A two-helix minibinder against a sigma-70 family sigma factor

The surface covered by the binder was a short stretch of helix, with the loop leading into it, near the C-terminus of a sigma-70 family RNA polymerase sigma factor from Actinomycetota. It presented a serine, a glycine, an isoleucine and a histidine among several arginines. All the structures and changes in binding described here were predicted by computation, and none was measured.

Target sequence: MELEARNENVLIEERDDVLAARAPHDFDAFGELYRRHLDRIYRFVRSQVADSSTAEDLTAQIFFKAMASAGSFRGEAAYHSWLYRIAHNVIATWGRQRARTPLVVASLPDAEDMTPSPATQVIHGEQREMVRAQVAQLPPAQREVIALRYLEDFSIEEVADVTDRSRGAVRILLHRARLRLRRSLEGKELHR

Starting binder, 64 residues: MSKEKKEKLKKLQKEYDPILDKLDKEYEKAIKEGDFKKANEVENEMNKKIEELADKIEDIENSN

Predicted starting complex, target first:
Amino acid sequence: MELEARNENVLIEERDDVLAARAPHDFDAFGELYRRHLDRIYRFVRSQVADSSTAEDLTAQIFFKAMASAGSFRGEAAYHSWLYRIAHNVIATWGRQRARTPLVVASLPDAEDMTPSPATQVIHGEQREMVRAQVAQLPPAQREVIALRYLEDFSIEEVADVTDRSRGAVRILLHRARLRLRRSLEGKELHR
Amino acid sequence: MSKEKKEKLKKLQKEYDPILDKLDKEYEKAIKEGDFKKANEVENEMNKKIEELADKIEDIENSN
């Protein structure tokens, strides 16, 4: 108990790159990385999948893979970027499996399925929930780059790296996403 | 996709990346300075360049 409390205080003050170097051999160091990144990763996954139960499962898979691959992190990129690359791959694999049994997004969503989970802890106004609902209507690639760029505040270069795309491809996806969002928001009084 | 198409796409990215990166910086500067007329002009040019890029990529992908 005393050693455990002292270890937690030191870990809370450490940088991510220091914790990541220790994580293969120090489960408490990985635990601190988990606590730091859980809410952001869950928020990102929730922006990509409609079902909260699925989002929780994928989030758990992401951190399980991060723990299993902790020794593979070389520090060449920031830890959070490396973690988002894992998230991208987990979501992409899940999406390919679902594409063989496609889900049809048949209607413009109400904000209900985009309600932040308890793990998110932040509740904003109806405007934020409406934007999340419209983002959910985007094609998957457009939805992902929009979330990384504007929800997670990644640069174009970081989005390209996380998604294994060229910067040009990311810019085209963002451009198309913005056009679809603008049309959807401008036509909301005509919405069925 | 063929090796030839991949090389054409790589060259195209190399041409457009610096152009779009420069326009991105101009846009952010205009917003930070509150020059919204300039920001709108830069955004329109960015959109034009992105549409040009998308058209060129489509042409490469549809070529024999």

On the binder's first helix, Gln13 formed a hydrogen bond to target Ser166, and Leu20 lay against target Arg171. Three aspartates made salt bridges to the target: Asp17 to Arg167, Asp24 to Arg171, and Asp21 to both. On the second helix, Ile50, Leu53 and Ala54 gathered around target Ile172, while Asn47 and Glu51 formed hydrogen bonds to target His175. A script chose the replacements, and each candidate was built on and compared with the incumbent, the best design up to that point.

The first candidate carried D17E/D21R/D24N/I50Y, and computed binding went down sharply. No reliable binding pose emerged. The replacements had lengthened one aspartate, reversed the charge of another and neutralized the third, probably spoiling the match to target Arg167 and Arg171. The bulky tyrosine, in place of an isoleucine that touched target Arg171, Ile172 and His175, may also have contributed.

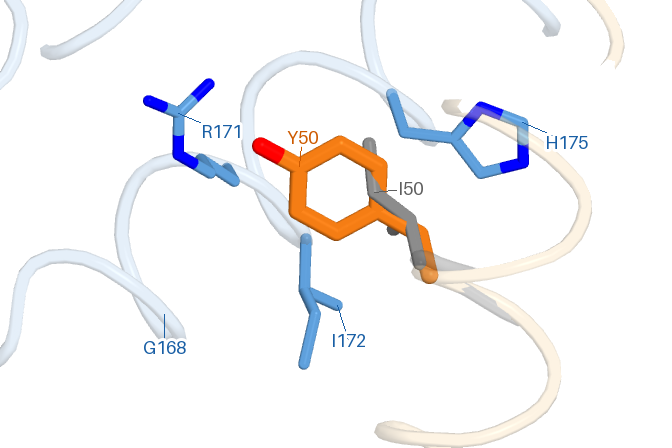
I50Y laid onto the earlier pose, with the old side chain in gray, the new one in orange, and target Gly168, Arg171, Ile172 and His175 in blue. These views use one predicted model apiece and draw its polar contacts as dashes; only those that persist from model to model count as bonds in the text.

With Q13N/E43Q, computed binding went up, and this candidate became the incumbent. The shorter Asn13 gave up the hydrogen bond to target Ser166 and only grazed that residue and Gly168, while binder Asn47 lost its hydrogen bond to target His175. Gln43 brushed target Arg178, where the glutamate had made no lasting contact. These contacts did not explain the gain.

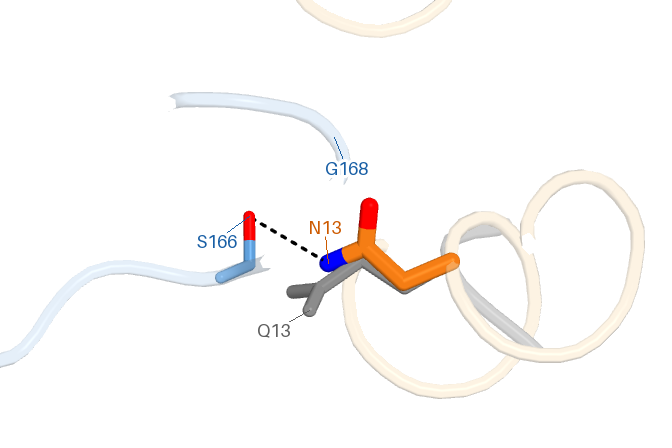
Q13N beside target Ser166 and Gly168.

Computed binding went down steeply for D17A/D21K/D24E/L53F, which could not be placed on the target with confidence. Alanine removed a carboxylate that had paired with target Arg167, and lysine brought a positive charge to a site facing arginines. Both were plausible causes, as was the rigid ring replacing Leu53 over target Gly168 and Ile172.

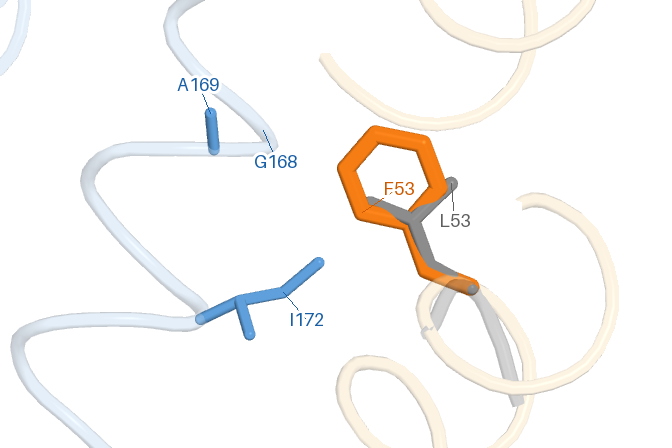
L53F laid onto the earlier pose, with target Gly168, Ala169 and Ile172.

The combination D17Q/L20Y/N47S/L53I also sent computed binding far down and left the pose uncertain. Glutamine could offer hydrogen bonds but could not reproduce the salt bridge from Asp17 to target Arg167. The other replacements altered side chains resting on target Arg171, His175 and Ile172, so the loss could not be assigned to one position.

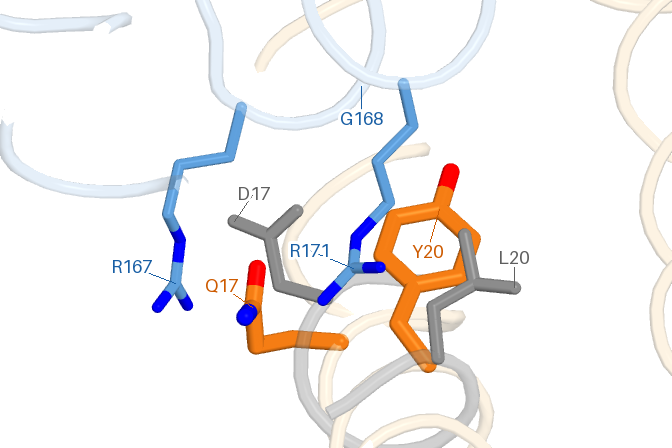
L20Y and D17Q laid onto the earlier pose, with target Arg167, Gly168 and Arg171.

For D24E/N47S/I50V/L53W, computed binding went down. In a shifted pose, Glu24 formed a salt bridge to target Arg171, which the incumbent's Asp24 only skimmed, and Ser47 formed a hydrogen bond to target His175. Val50 no longer reached Arg171, although Trp53 did. Other contacts appeared, but the binder lost the salt bridges from Asp21 to target Arg167 and from Glu28 to target Arg149, along with the hydrogen bond from Glu51 to His175. The new interactions apparently did not repay the rearrangement.

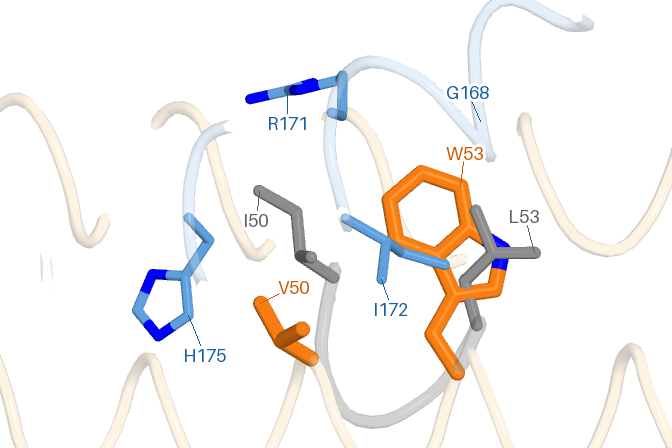
I50V and L53W with target Gly168, Arg171, Ile172 and His175.

The pair Q43Y/L53N brought computed binding down as well. Tyr43 found no stable partner, and Asn53 made only glancing contact with target Gly168 and Ile172, which leucine had covered. The pose moved, and binder Glu28 lost its salt bridge to target Arg149. A short polar amide was probably a poor cover for this nonpolar patch, although its effect was not isolated.

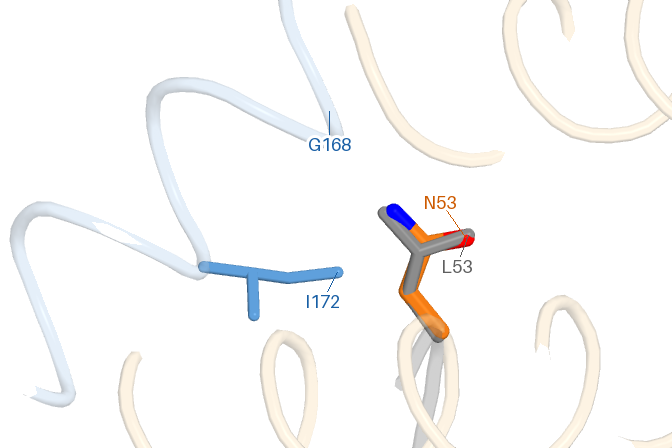
L53N with target Gly168 and Ile172.

When D17T was tried alone, computed binding went down by a wide margin. Asp17 had both rested against target Arg167 and paired with its charge, and without it no dependable pose was found. Threonine is neutral and branches close to the backbone, so it could not supply the same ion pair. This single replacement suggested that the aspartate was an anchor of the modelled interface.

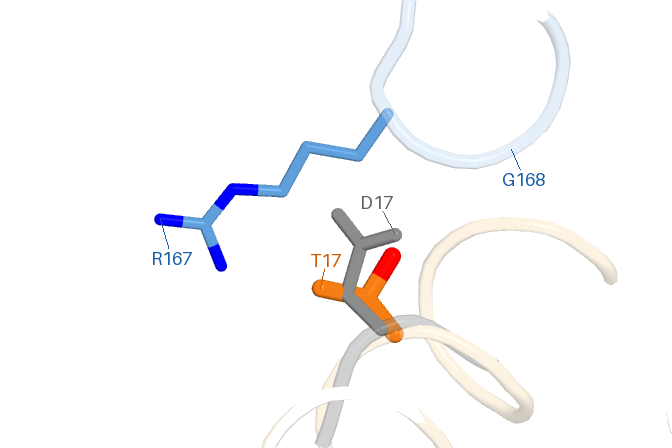
D17T beside target Arg167 and Gly168.

The next candidate, N13V/L20W/I50V/A54L, took computed binding a long way down. Its placement was unresolved, so only the old contacts offered clues. Ala54 had sat directly against target Ile172, where leucine may have lacked room, and tryptophan added considerable bulk beside target Arg171. Shortening Ile50 and removing the polar group at position 13 could also have mattered.

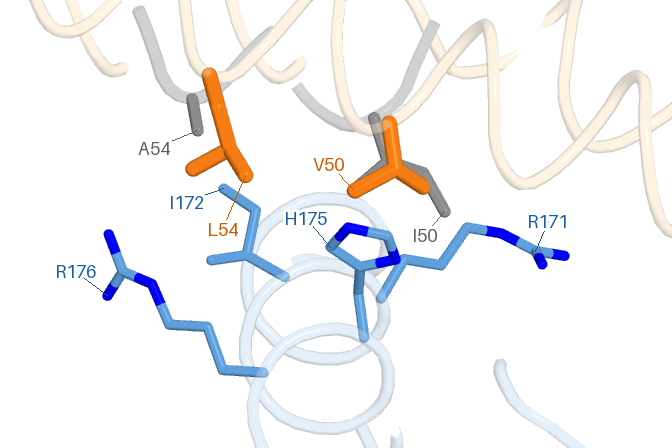
I50V and A54L with target Arg171, Ile172, His175 and Arg176.

Computed binding went down with N47Q. The longer amide still lay against target His175, as asparagine had, and the contact that disappeared was elsewhere, between binder Glu28 and target Arg149. The local contacts gave no clear reason why one added methylene group was unfavorable.

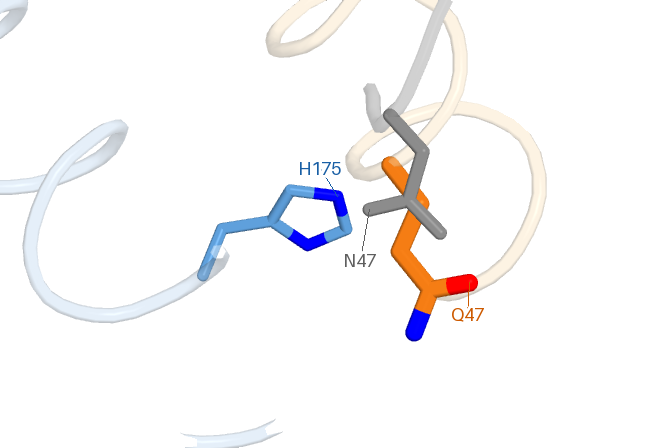
N47Q beside target His175.

After N13Y/D17W/E51L/L53N, computed binding went down heavily, and no convincing pose remained. The candidate lacked the carboxylates that had engaged target Arg167 and His175, and it again put a polar residue in the position facing target Gly168 and Ile172. Exchanging charged groups for hydrophobic ones, and a hydrophobic group for a polar one, probably mismatched several parts of the surface at once.

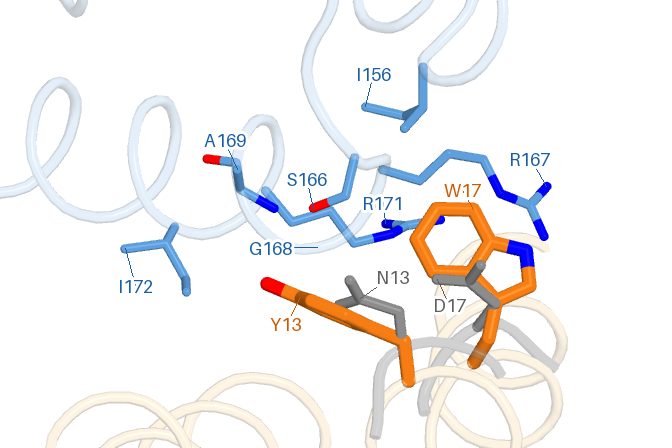
D17W and N13Y laid onto the earlier pose, with target residues including Ser166, Arg167 and Arg171.

With L20F alone, computed binding went up, making this candidate the incumbent. Phenylalanine lay against target Arg171, as leucine had. An aromatic face can offer arginine broader packing and a cation–π interaction, which may have accounted for the gain. The improvement came despite the loss of the salt bridges from binder Asp21 to Arg171 and from binder Glu28 to target Arg149, so neither appeared indispensable.

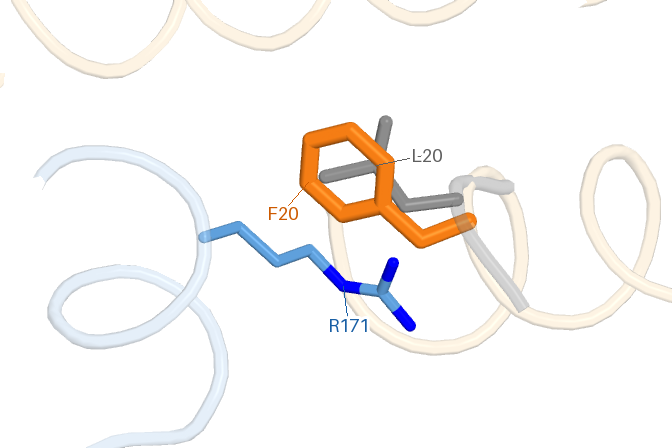
L20F beside target Arg171.

The replacements K25A/E61K left computed binding essentially unchanged and were not kept. Neither position had a persistent contact with the target before or after, which was consistent with their tolerance of altered charge.

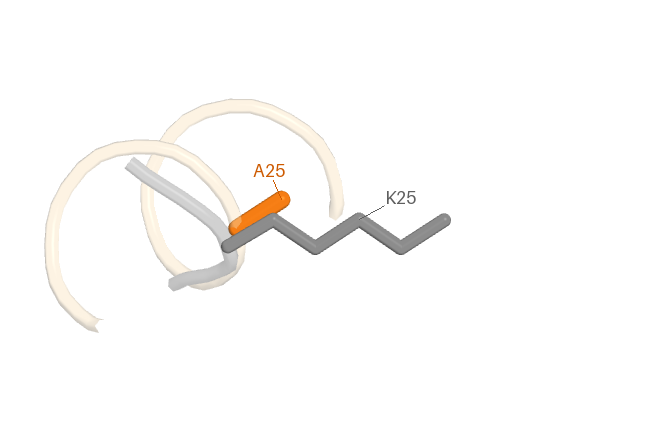
K25A, with no target residue near enough to be drawn.

On its own, L53E drove computed binding far down. Leucine had covered target Gly168 and Ile172, whereas the glutamate candidate had no well-defined pose. Although the target site was rich in arginines, this particular patch offered no charged partner, and the cost of stripping water from a carboxylate there was a likely explanation.

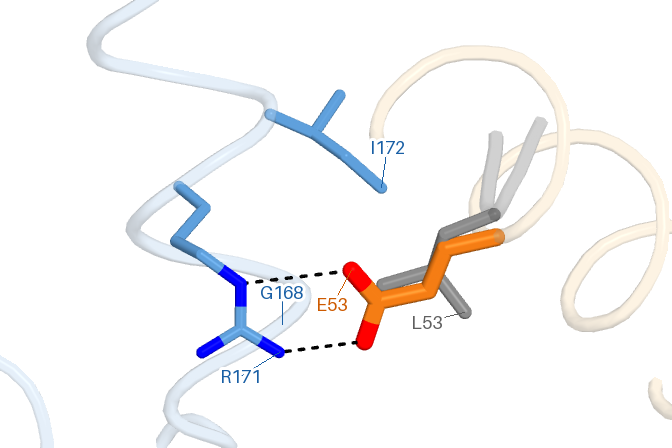
L53E with target Gly168, Arg171 and Ile172.

Computed binding went down greatly for D21Y/N47T/I50W/A54W, and the complex could not be modelled with confidence. Tyrosine removed a negative charge close to target Glu157, but it also removed the salt bridge to target Arg167. Two tryptophans in place of the compact residues around target Ile172 probably overcrowded the interface, though their share of the loss was unknown.

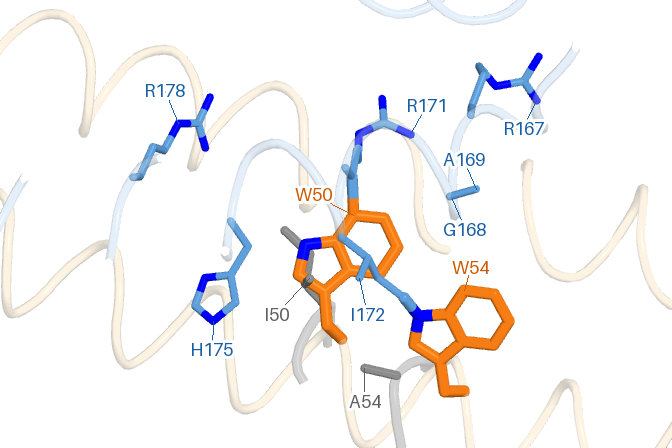
I50W and A54W with target residues including Arg171, Ile172 and His175.

In the candidate D24N/I50F/E51P/L53F, computed binding again went down sharply, with no trustworthy pose. Asp24 had formed a salt bridge to target Arg171 in the incumbent, and Glu51 a hydrogen bond to target His175. Besides removing both carboxylates, the replacements introduced a proline that could distort the second helix and two rings that might crowd target Ile172.

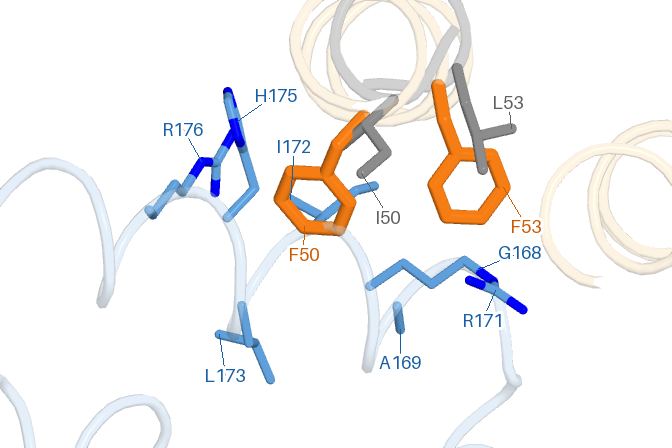
I50F and L53F laid onto the earlier pose, with target residues including Gly168, Arg171, Ile172 and His175.

For F36K/K48R/I57T/N64Q, computed binding went up, and the candidate took over as the incumbent. Thr57 touched target Ile172 only lightly, as isoleucine had, and the other three positions made no sustained target contact in either form. The contacts did not account for the improvement, and no single replacement could be credited.

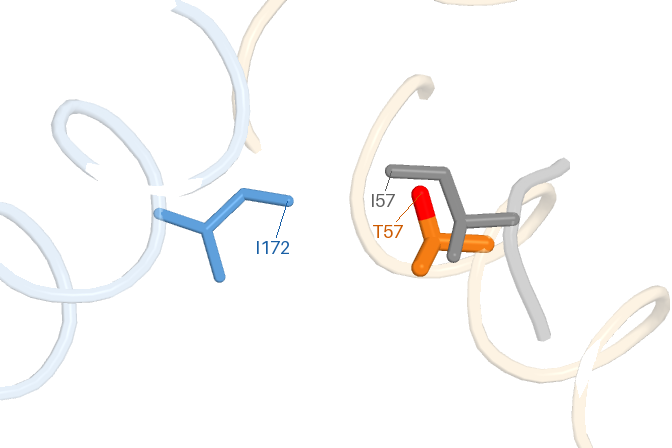
I57T beside target Ile172.

The replacement A54D sent computed binding steeply down. Alanine had rested on target Ile172, whereas aspartate formed a salt bridge to target Arg176 in a shifted pose. The new ion pair apparently could not compensate for disturbing the close nonpolar fit of a methyl group against isoleucine.

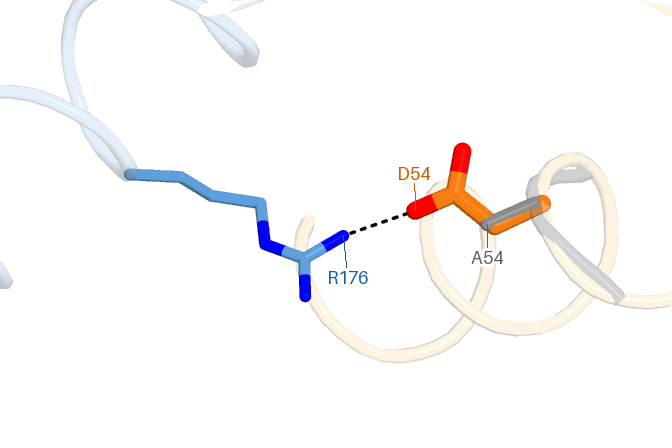
A54D with target Arg176, the old binder laid onto the new pose.

The best design overall was therefore the one carrying Q13N/L20F/F36K/E43Q/K48R/I57T/N64Q. Its computed binding was far above that of the starting binder, and its interface was predicted with confidence. In this model, binder Asn13 lay against target Ser166 and formed a hydrogen bond to it.

Final binder: MSKEKKEKLKKLNKEYDPIFDKLDKEYEKAIKEGDKKKANEVQNEMNRKIEELADKTEDIENSQ

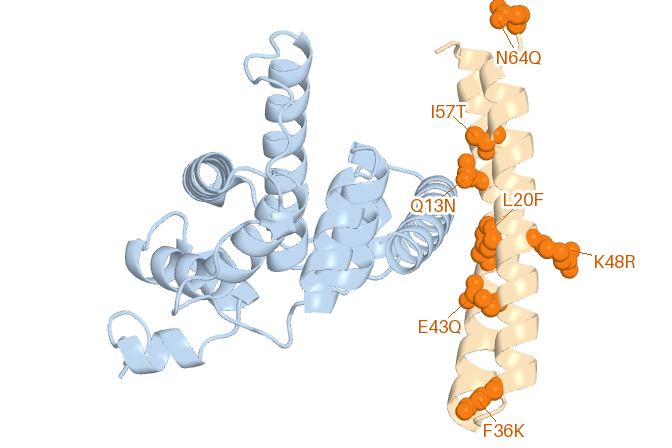
The whole final complex, with the target in pale blue, the binder in pale orange, and side chains that differ from the start as orange spheres.

Taken together, the predictions favored a binder with an acidic edge on one helix and a compact nonpolar patch on the other. On the first helix, the clearest preference was for Asp17 opposite target Arg167. Asp21 and Asp24 completed the pairing with Arg167 and Arg171, although neither was replaced alone. Phenylalanine was preferred to leucine at position 20, against Arg171, and an amide at position 13 supplied the hydrogen bond to target Ser166.

On the second helix, the predictions favored Leu53 over target Gly168 and Ile172, with the small Ala54 beside it. Ile50 completed this patch and Glu51 engaged target His175, though both were varied only in combinations, and asparagine served better than glutamine at position 47. The changes to avoid were removing the carboxylate at position 17 and introducing one at position 53 or 54, even where it could make a salt bridge. Less certainly, because the evidence came from combined replacements, the predictions also disfavored a positive charge at position 21 and bulky side chains around target Ile172.